The target is an L,D-TPase catalytic domain-containing protein from Pseudomonadota, and the binder is an 84-residue minibinder. The site poses a mixed chemical problem. A target strand, Ala4 to Leu12, offers backbone groups for pairing and a row of nonpolar side chains. Around it lie charged residues such as Arg3, Arg30, Asp91 and Asp155, along with Pro88, Asn127 and Trp157. A binder has to cover the greasy parts without burying unpaired charge, and satisfy the polar parts without losing its fit.

Target sequence: MKRAIITVALLLTATGFARADFANVEPDLRKADRVVVHKSDRVLHLVRDGRVLRTYPISLGGRPEGHKQEEGDQRTPEGEYVLDWRNPVSDFYMSIHVSYPNERDLRQARAAGRDPGSMIMIHGLPNDSPPTRTDYLDEDWTDGCIAVSNQAMIDIWLSVEDNTPITILP

Starting binder sequence: MKLEVTLEFDKELPEETLKMLEEVFEEMIMDLADYFEDGIEIDLEDVVHLIAAYMNGYGLSKKEKKELVEFMFKNAKLIVEEVE

Predicted starting complex, target first:
Amino acid sequence: MKRAIITVALLLTATGFARADFANVEPDLRKADRVVVHKSDRVLHLVRDGRVLRTYPISLGGRPEGHKQEEGDQRTPEGEYVLDWRNPVSDFYMSIHVSYPNERDLRQARAAGRDPGSMIMIHGLPNDSPPTRTDYLDEDWTDGCIAVSNQAMIDIWLSVEDNTPITILP
Amino acid sequence: MKLEVTLEFDKELPEETLKMLEEVFEEMIMDLADYFEDGIEIDLEDVVHLIAAYMNGYGLSKKEKKELVEFMFKNAKLIVEEVE
């Protein structure tokens, strides 16, 4: 019985080789310890030790101004959360969950007698989109989630560990 | 330097599935070249999840993708080797 074997060869540059030669290089330096979203600028920053490692354009909910207050309002939350679980089989490529609602959100929703909503994700583009389509990030189109390009989603997926804090700013 | 990244299954696969996996795996590994150059460890879980994401456009249902993910976790092994 023959096993199925798939091999891909990569030719790596001297830069990668030079880094492999330094045994004391810390691989975790490429990982983010915090994510920062600036809604007004439509950017997401991967941050480590207070420095921005990488920056990605984002799209927000269809009503992008203001903090999310209820299910269906198409607003993207603002505040302090964690990236607490992930879904590799998403309708939007891959997704990572933002821990909305937090305690403040729950108190505000209870006081208003409203359902705060749930299932706010960072995610890629719709699975039926052409890979070359770029206009998704020219506008806000989500129901409140934070959308990035699929390439950005791969980097976020690989650079962010579970329970990494995320700050979403106006 | 040359790095070989191998996805090895201890089961036979349908020819259609193998062709699809070969195309997806090659595209995915080429896109990850910068991570490999930087010495970042990419494990089987990462590969399996990324393969599922890269299969958007191959006409697989959500159920079929989940079944493929489970199959790969059960039967696949990721091997990364420097070869020169």
């Amino acid at each position: 019985m023959k096993r199925a074997i798939i091999t891909v060869a990569l030719l790596l540059t001297a830069t990668g080789f030079a880094r492999a030669d330094f045994a004391n290089v810390e691989p975790d330096l490429r990982k983010a310890d915090r994510v920062v979203v600036h809604k007004s600028d439509r950017v997401l920053h991967l941050v480590r030790d207070g420095r921005v490692l990488r920056t990605y354009p984002i799209s927000l909910g269809g009503r992008p101004e203001g903090h999310k207050q209820e299910e269906g309002d198409q607003r993207t939350p603002e505040g302090e959360y964690v990236l607490d679980w992930r879904n590799p089989v998403s309708d939007f490529y891959m997704s990572i969950h933002v821990s909305y609602p937090n305690e403040r959100d729950l108190r505000q929703a209870r006081a208003a007698g409203r359902d705060p909503g749930s299932m706010i994700m960072i995610h890629g583009l719709p699975n039926d989109s052409p890979p070359t389509r770029t206009d998704y990030l020219d506008e806000d189109w989500t129901d409140g989630c934070i959308a990035v390009s699929n390439q950005a989603m791969i980097d976020i997926w690989l650079s962010v560990e579970d329970n990494t804090p995320i700050t979403i700013l106006p | 330097m040359k790095l070989e990244v191998t996805l090895e299954f201890d089961k036979e696969l349908p020819e259609e599935t193998l062709k699809m996996l070969e195309e997806v795996f090659e595209e995915m590994i080429m896109d990850l070249a910068d991570y490999f150059e930087d010495g970042i460890e990419i494990d089987l879980e990462d590969v399996v999840h990324l393969i599922a994401a890269y299969m958007n456009g191959y006409g697989l249902s959500k159920k079929e993708k989940k079944e493929l993910v489970e199959f790969m976790f059960k039967n696949a092994k990721l091997i990364v080797e420097e070869v020169e």

In the starting design, the binder's first strand pairs with the target strand, helix 1 lies over its nonpolar side chains, and helices 2 and 3 reach the surrounding loops. Each step below tests a pair of replacements in the incumbent, the best design so far. Structures and outcomes alike are computed, not measured, and real binding may differ.

### Step 1: positions 38 and 52

Q: In helix 1, Asp38 to Phe removes a salt bridge with target Arg30. In helix 2, Ala52 to His changes a small residue that only grazes target Pro88 and Val89. What happens to predicted affinity?

A: It hardly moves, and the incumbent stays. Phe38 now rests on target Leu29, while His52 hydrogen-bonds to the backbone of Pro88 and touches Val89. Binder Lys65 and Lys66 lose their contacts with Val89. Perhaps the new nonpolar contact at position 38 offsets the lost charge pair.

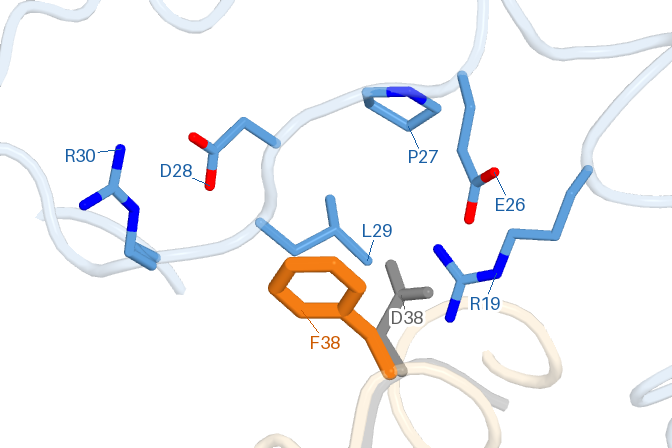
Asp38 to Phe in close-up, with the old side chain gray, the new one orange and target residues, including Leu29 and Arg30, blue. These views use one predicted model apiece and draw its polar contacts as dashes; the text follows the consensus of the predictions, so the two can differ.

### Step 2: positions 29 and 37

Q: Ile29 and Glu37 both sit in helix 1. Ile29 lies against target Val8 and Leu10, and Glu37 against Leu12. How does the design fare with Ile29 to Arg and Glu37 to Thr?

A: Predicted affinity falls sharply, so neither replacement is kept. The model cannot place this variant reliably, which leaves no new contacts to read. A likely problem is Arg29, which would bring a positive charge into a nonpolar patch, though the pair was tested only together.

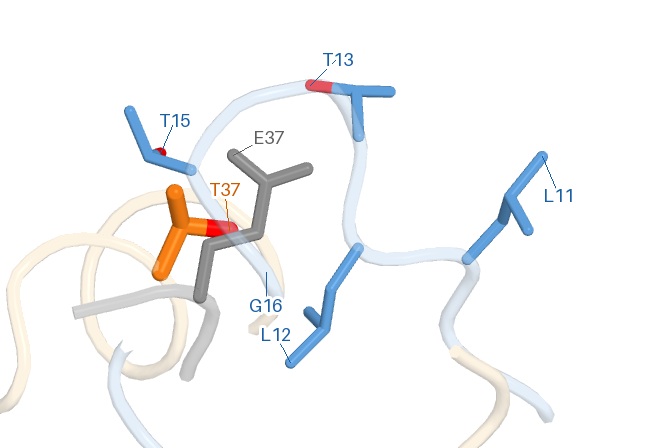
Glu37 to Thr in close-up, with target Leu11, Leu12 and Thr13 among the residues drawn.

### Step 3: positions 8 and 54

Q: Strand residue Glu8 forms a salt bridge with target Arg3 and touches Ile5. Tyr54, in helix 2, covers target Ile154. What follows from Glu8 to Asp and Tyr54 to Ile?

A: Predicted affinity decreases, and the incumbent stands. Asp8 keeps both the salt bridge and the contact with Ile5, but Ile54 has no steady contact with the target. The loss of the large aromatic side chain at position 54 is the more visible change, though the step does not isolate it.

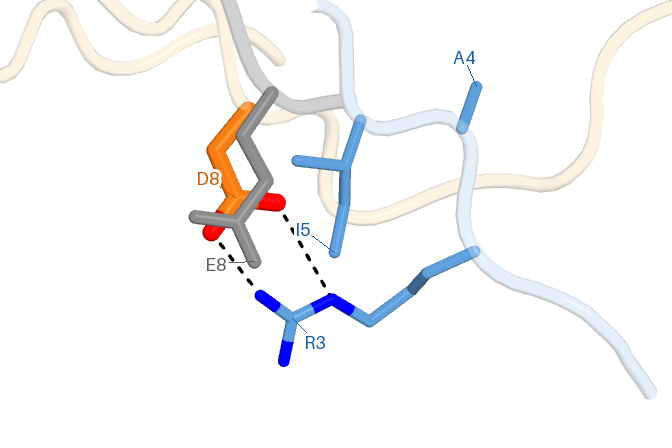
Glu8 to Asp in close-up, with target Arg3, Ala4 and Ile5.

### Step 4: positions 6 and 9

Q: Two strand residues change. Thr6 hydrogen-bonds to target Thr7. Phe9 pairs with Ala4 through its backbone and rests its ring on the same residue. Do Thr6 to Gln and Phe9 to Glu help or hurt?

A: They hurt badly: predicted affinity falls by a large margin, and the incumbent is unchanged. Again the model gives no trustworthy placement, so the new contacts are unknown. Trading a nonpolar ring for a negative charge at position 9 may be part of the cause.

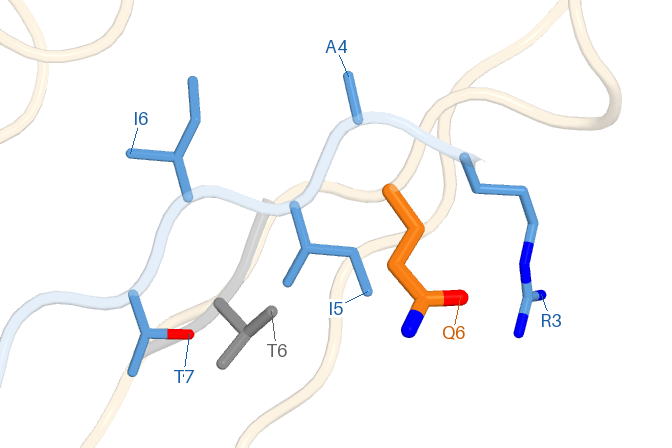
Thr6 to Gln in close-up, with the variant laid onto the earlier design's pose and target Arg3 to Thr7 drawn.

### Step 5: positions 35 and 36

Q: In helix 1, Tyr35 hydrogen-bonds to target Asp155 and also touches Leu158, while neighboring Phe36 lies on Leu10. Tyr35 to Phe removes a hydroxyl and Phe36 to Tyr adds one. Which way does the prediction go?

A: Neither way; predicted affinity is about level, and the incumbent remains. Phe35 loses the hydrogen bond but touches Arg30, Ile154, Asp155 and Leu158. Tyr36 still covers Leu10, and the unchanged Glu37 gains a hydrogen bond to the backbone of Thr13. Both positions keep an aromatic ring, which may be why the design tolerates the exchange.

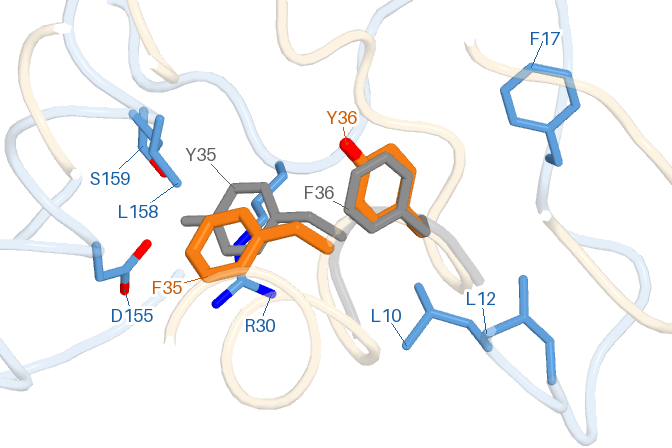
Tyr35 to Phe and Phe36 to Tyr in close-up, with target Leu10, Arg30, Asp155 and Leu158 among the residues drawn.

### Step 6: positions 46 and 56

Q: Both residues belong to helix 2. Asp46 touches target Leu158, and Asn56 hydrogen-bonds to target Asn127. What do Asp46 to Thr and Asn56 to Asp do?

A: Predicted affinity decreases, and both are dropped. Thr46 has only faint contact with Trp157 and Leu158, and Asp56 only grazes Tyr93 and Asn127, without the hydrogen bond. New hydrogen bonds from Glu37 to Thr13 do not make up the difference. The lost polar partner for Asn127 is a plausible cost.

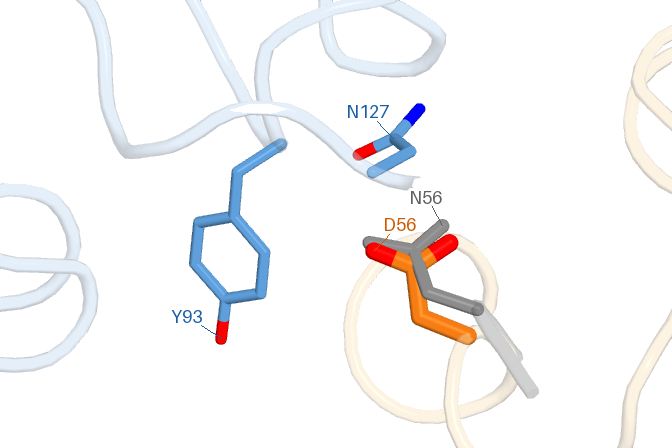
Asn56 to Asp in close-up, with target Tyr93 and Asn127.

### Step 7: positions 7 and 37

Q: Leu7 pairs with target Ile6 through its backbone, and Glu37 in helix 1 touches Leu12. Can Leu7 to Tyr and Glu37 to Gln improve on that?

A: No; predicted affinity falls, and the incumbent holds. Tyr7 keeps the backbone pairing. Gln37 gives up Leu12 but hydrogen-bonds to Thr13, both side chain and backbone. Elsewhere, Lys66 loses Val89. These contacts do not clearly explain the drop.

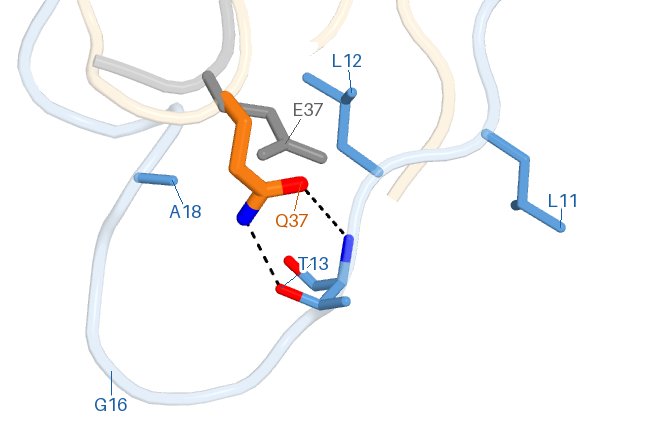
Glu37 to Gln in close-up, with target Leu12 and Thr13 among the residues drawn.

### Step 8: positions 25 and 54

Q: Phe25, in helix 1, covers target Ile6 and Val8. Tyr54, in helix 2, covers Ile154. How does the design respond to Phe25 to Leu and Tyr54 to Ser?

A: Predicted affinity decreases, and the incumbent stays. Leu25 still touches Val8 but not Ile6, which binder Leu21 now reaches. Ser54 makes no lasting contact. Two aromatic side chains give way to smaller ones, so less nonpolar cover is a reasonable inference, with the blame unassigned between them.

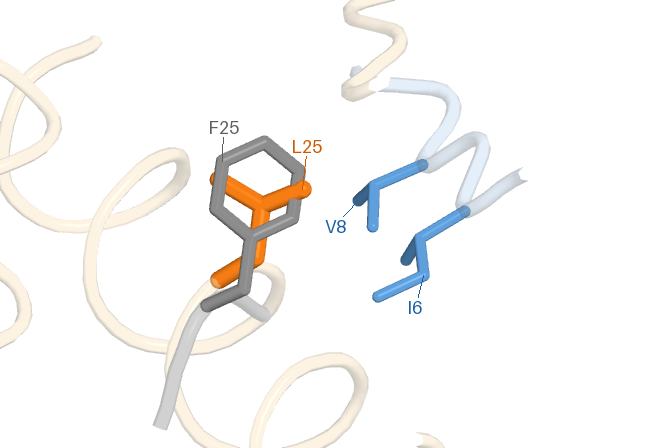
Phe25 to Leu in close-up, with target Ile6 and Val8.

### Step 9: positions 13 and 49

Q: Leu13, in a loop, touches target Ala4. His49, in helix 2, sits against Pro88 and Trp157. Where do Leu13 to Ile and His49 to Asp leave the design?

A: Ahead: predicted affinity rises, and the design with Ile13 and Asp49 becomes the incumbent. Yet Ile13 still touches Ala4, and Asp49 still touches Pro88 and Trp157. The contacts do not account for the gain, nor show which replacement brings it.

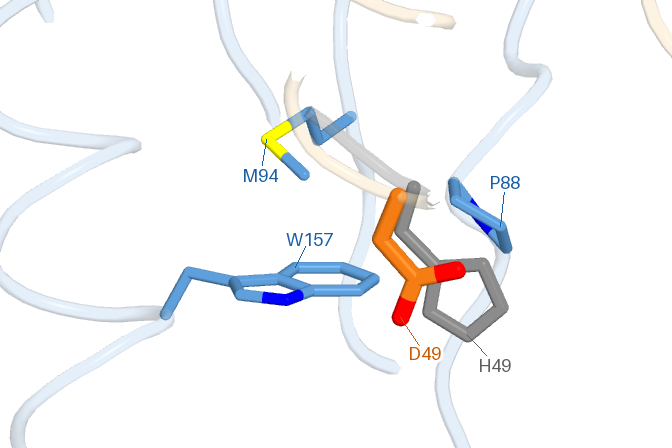
His49 to Asp in close-up, with target Pro88, Met94 and Trp157.

### Step 10: positions 36 and 37

Q: Phe36 to Val shrinks a helix 1 side chain that covers target Leu10. Next to it, Glu37 to Phe enlarges one that touches Leu12. Does the swap of bulk pay?

A: It does not; predicted affinity falls, and the incumbent is kept. Val36 loses Leu10 and merely brushes target Phe22, while Phe37 touches Leu12 and Phe22. Binder Ala33 picks up Leu10, but Asp38 loses its salt bridge with Arg30. Val36 may simply be too small to cover Leu10.

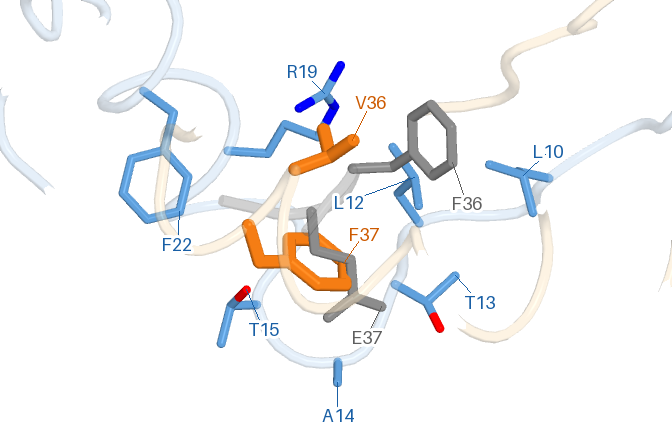
Phe36 to Val and Glu37 to Phe in close-up, with target Leu10, Leu12 and Phe22 among the residues drawn.

### Step 11: positions 49 and 73

Q: Asp49, now in the incumbent, touches target Pro88 and Trp157. Phe73, in helix 3, has no steady contact with the target. What do Asp49 to His and Phe73 to Lys change?

A: Very little: predicted affinity stays about where it is, and so does the incumbent. His49 touches the same two target residues, and Lys73 remains without a steady partner. That unchanged contact picture agrees with the flat result.

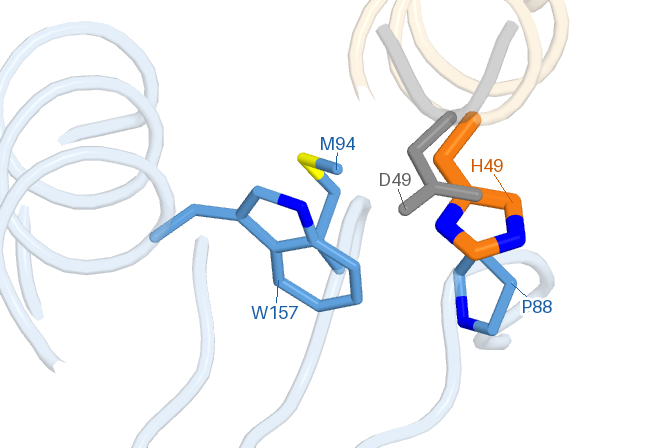
Asp49 to His in close-up, with target Pro88, Met94 and Trp157.

### Step 12: positions 1 and 5

Q: Met1 and Val5 both pair with the target strand through their backbones, Met1 with Leu12 and Val5 with Val8. Met1 also covers Leu12 with its side chain. What happens with Met1 to Tyr and Val5 to Tyr?

A: Predicted affinity decreases, and neither is carried forward. Both backbone pairings survive, and Tyr1 even adds contacts with Thr13, Ala14 and Arg19. Glu8, however, loses Ile5, and Glu12 trades target Lys2 for target Met1. More contact at one position does not guarantee a better prediction, and the cause stays unclear.

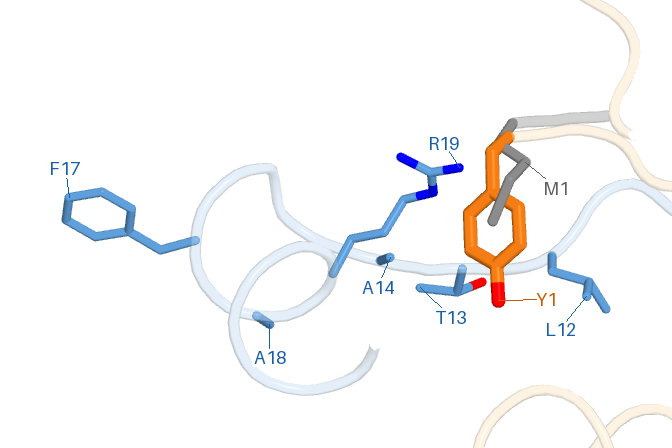
Met1 to Tyr in close-up, with target Leu12, Thr13, Ala14 and Arg19 among the residues drawn.

### Step 13: positions 1 and 40

Q: Met1 again pairs with and covers target Leu12, while Ile40, in a loop, touches Arg30. Do Met1 to Lys and Ile40 to Phe shift the balance?

A: Not noticeably. Predicted affinity is roughly unchanged, and the incumbent stays. Lys1 keeps both the pairing and the contact with Leu12, and Phe40 touches Arg30, Lys31 and Leu158. The original contacts persist, which fits the result.

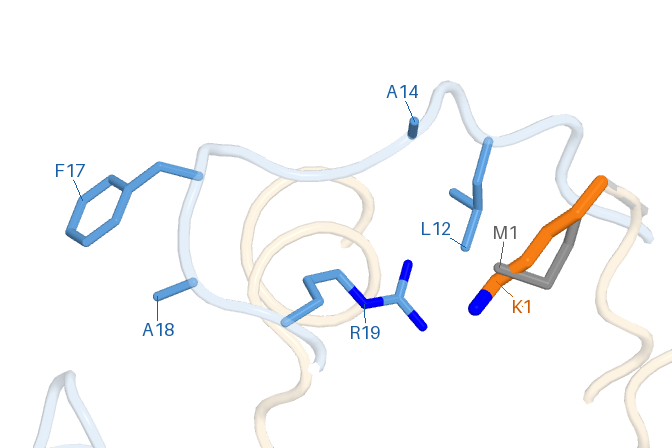
Met1 to Lys in close-up, with target Leu12 and Arg19 among the residues drawn.

### Step 14: positions 3 and 26

Q: Leu3 pairs with target Leu10 through its backbone and touches Leu12. Glu26, in helix 1, touches Val8. What is the effect of Leu3 to Ile and Glu26 to Asp?

A: Predicted affinity remains much the same, and nothing is carried forward. Ile3 keeps its pairing and touches both Leu10 and Leu12. The shorter Asp26 scarcely reaches Val8, while Ala33 gains Leu10. Leu and Ile are similar in size and polarity, so tolerance at position 3 is unsurprising.

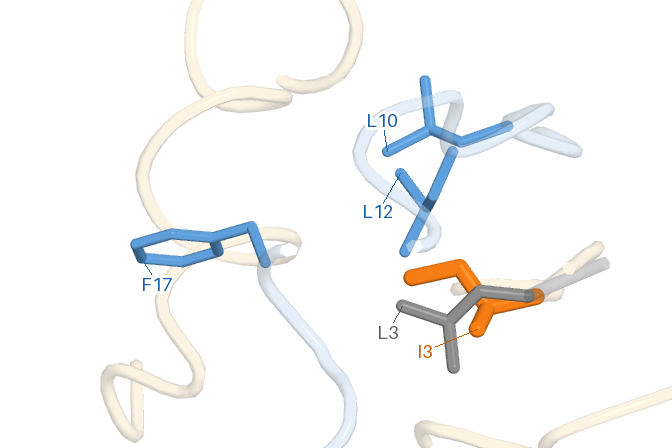
Leu3 to Ile in close-up, with target Leu10, Leu12 and Phe17.

### Step 15: positions 37 and 56

Q: Glu37 touches target Leu12, and Asn56 hydrogen-bonds to Asn127. Does the design notice Glu37 to Leu and Asn56 to Gln?

A: Barely, if at all: predicted affinity is level, and the incumbent remains. Leu37 still touches Leu12. Gln56 hydrogen-bonds to the backbone of Asn127 and also touches Tyr93. Tyr35, Asp38 and Ile40 gain Leu29, while Glu8, Glu12 and Leu18 lose Ile5, Lys2 and Ala4 respectively. Gln, like Asn, is polar and uncharged, which may be why it serves at position 56.

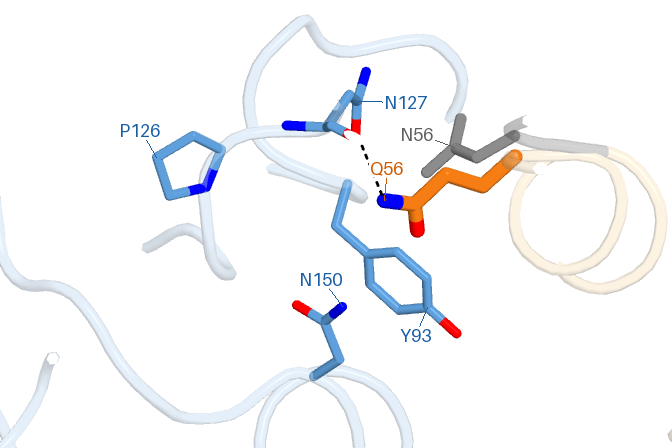
Asn56 to Gln in close-up, with target Tyr93 and Asn127 among the residues drawn.

### Step 16: positions 5 and 62

Q: Val5 pairs with target Val8 through its backbone. Lys62, in helix 3, forms a salt bridge with Asp91 and touches Val89. What should one expect from Val5 to Thr and Lys62 to Glu?

A: Predicted affinity falls, and the incumbent stands. Thr5 pairs as before, but Glu62 loses the salt bridge and only skims Val89; Glu12 also loses Lys2. A negative side chain facing Asp91 is a likely source of trouble, although Val5 changed as well.

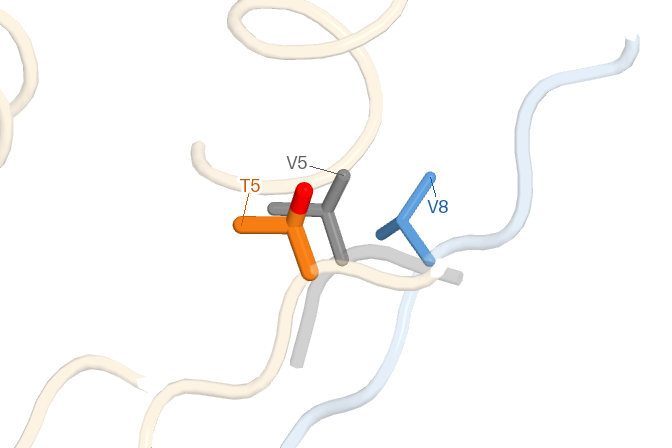
Val5 to Thr in close-up, with target Val8.

### Step 17: positions 10 and 49

Q: Asp10, in a loop, has no steady contact with the target, and Asp49 touches Pro88 and Trp157. What do Asp10 to Asn and Asp49 to Ser bring?

A: An increase in predicted affinity, so Asn10 and Ser49 join the incumbent. Asn10 lightly touches target Arg3, and Ser49 keeps Pro88 and Trp157. Both replacements remove a negative charge, but the contacts do not show why that should help here.

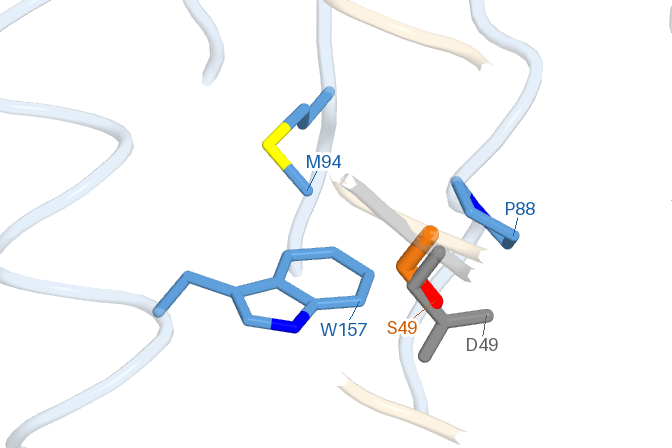
Asp49 to Ser in close-up, with target Pro88, Met94 and Trp157.

### Step 18: positions 38 and 66

Q: Asp38 forms a salt bridge with target Arg30, and Lys66, in helix 3, touches Val89. Is anything gained by making both Gln?

A: Yes; predicted affinity rises, and the design with Gln38 and Gln66 becomes the incumbent. Gln38 hydrogen-bonds to the backbone of Pro27 and Leu29 and touches Leu29, while Gln66 still touches Val89. Tyr35 exchanges Arg30 for Leu29, and Ile40 gains Leu29. One blemish is that Glu37 now sits near target Glu26, a like charge. An uncharged polar side chain may suit the exposed backbone at position 38, but Gln66 arrived with it.

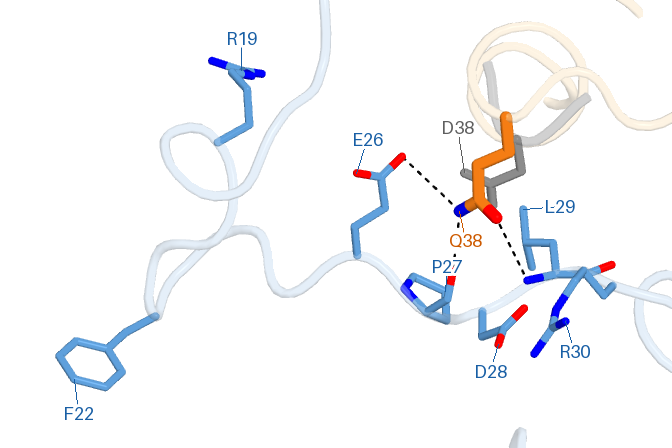
Asp38 to Gln in close-up, with target Pro27, Leu29 and Arg30 among the residues drawn.

### The design that results

The last incumbent is the overall best, with a predicted affinity far above that of the start. It differs by Asn10, Ile13, Gln38, Ser49 and Gln66.

Final binder sequence: MKLEVTLEFNKEIPEETLKMLEEVFEEMIMDLADYFEQGIEIDLEDVVSLIAAYMNGYGLSKKEKQELVEFMFKNAKLIVEEVE

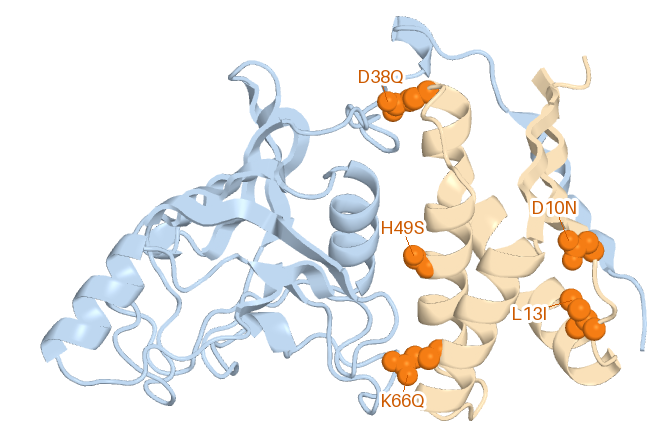
The whole final complex, target pale blue and binder pale orange, with the side chains that differ from the start as orange spheres.

### What this target wants from a binder

Q: Which positions carry the interface, and what does each need?

A: The predictions favor a first strand that pairs with target residues Ala4 to Leu12 through its backbone. Side chains there still matter: Leu or Ile serves at position 3, and Phe9 is best left nonpolar. Over the strand, helix 1 needs nonpolar cover from Phe25, Ile29 and an aromatic residue at 36. Position 35 accepts Tyr or Phe.

At the edges, polarity has to match its partner. Asn or Gln at 56 can hydrogen-bond to Asn127, Lys62 pairs with Asp91, and Gln38 meets the backbone near Leu29. Tyr54 appears worth keeping, since both designs lacking it do worse, each with another change alongside. Position 49 is more forgiving: His, Asp and Ser all touch Pro88 and Trp157.

Q: What is best avoided?

A: The predictions speak against charge in the nonpolar patch, as in the designs with Arg29 or Glu9, against a small side chain at 36, and against a negative one at 56 or 62. Every one of these was tested alongside a second replacement, so they are leads rather than proofs. Extra contacts alone are no safe guide either, and some of the gains remain unexplained.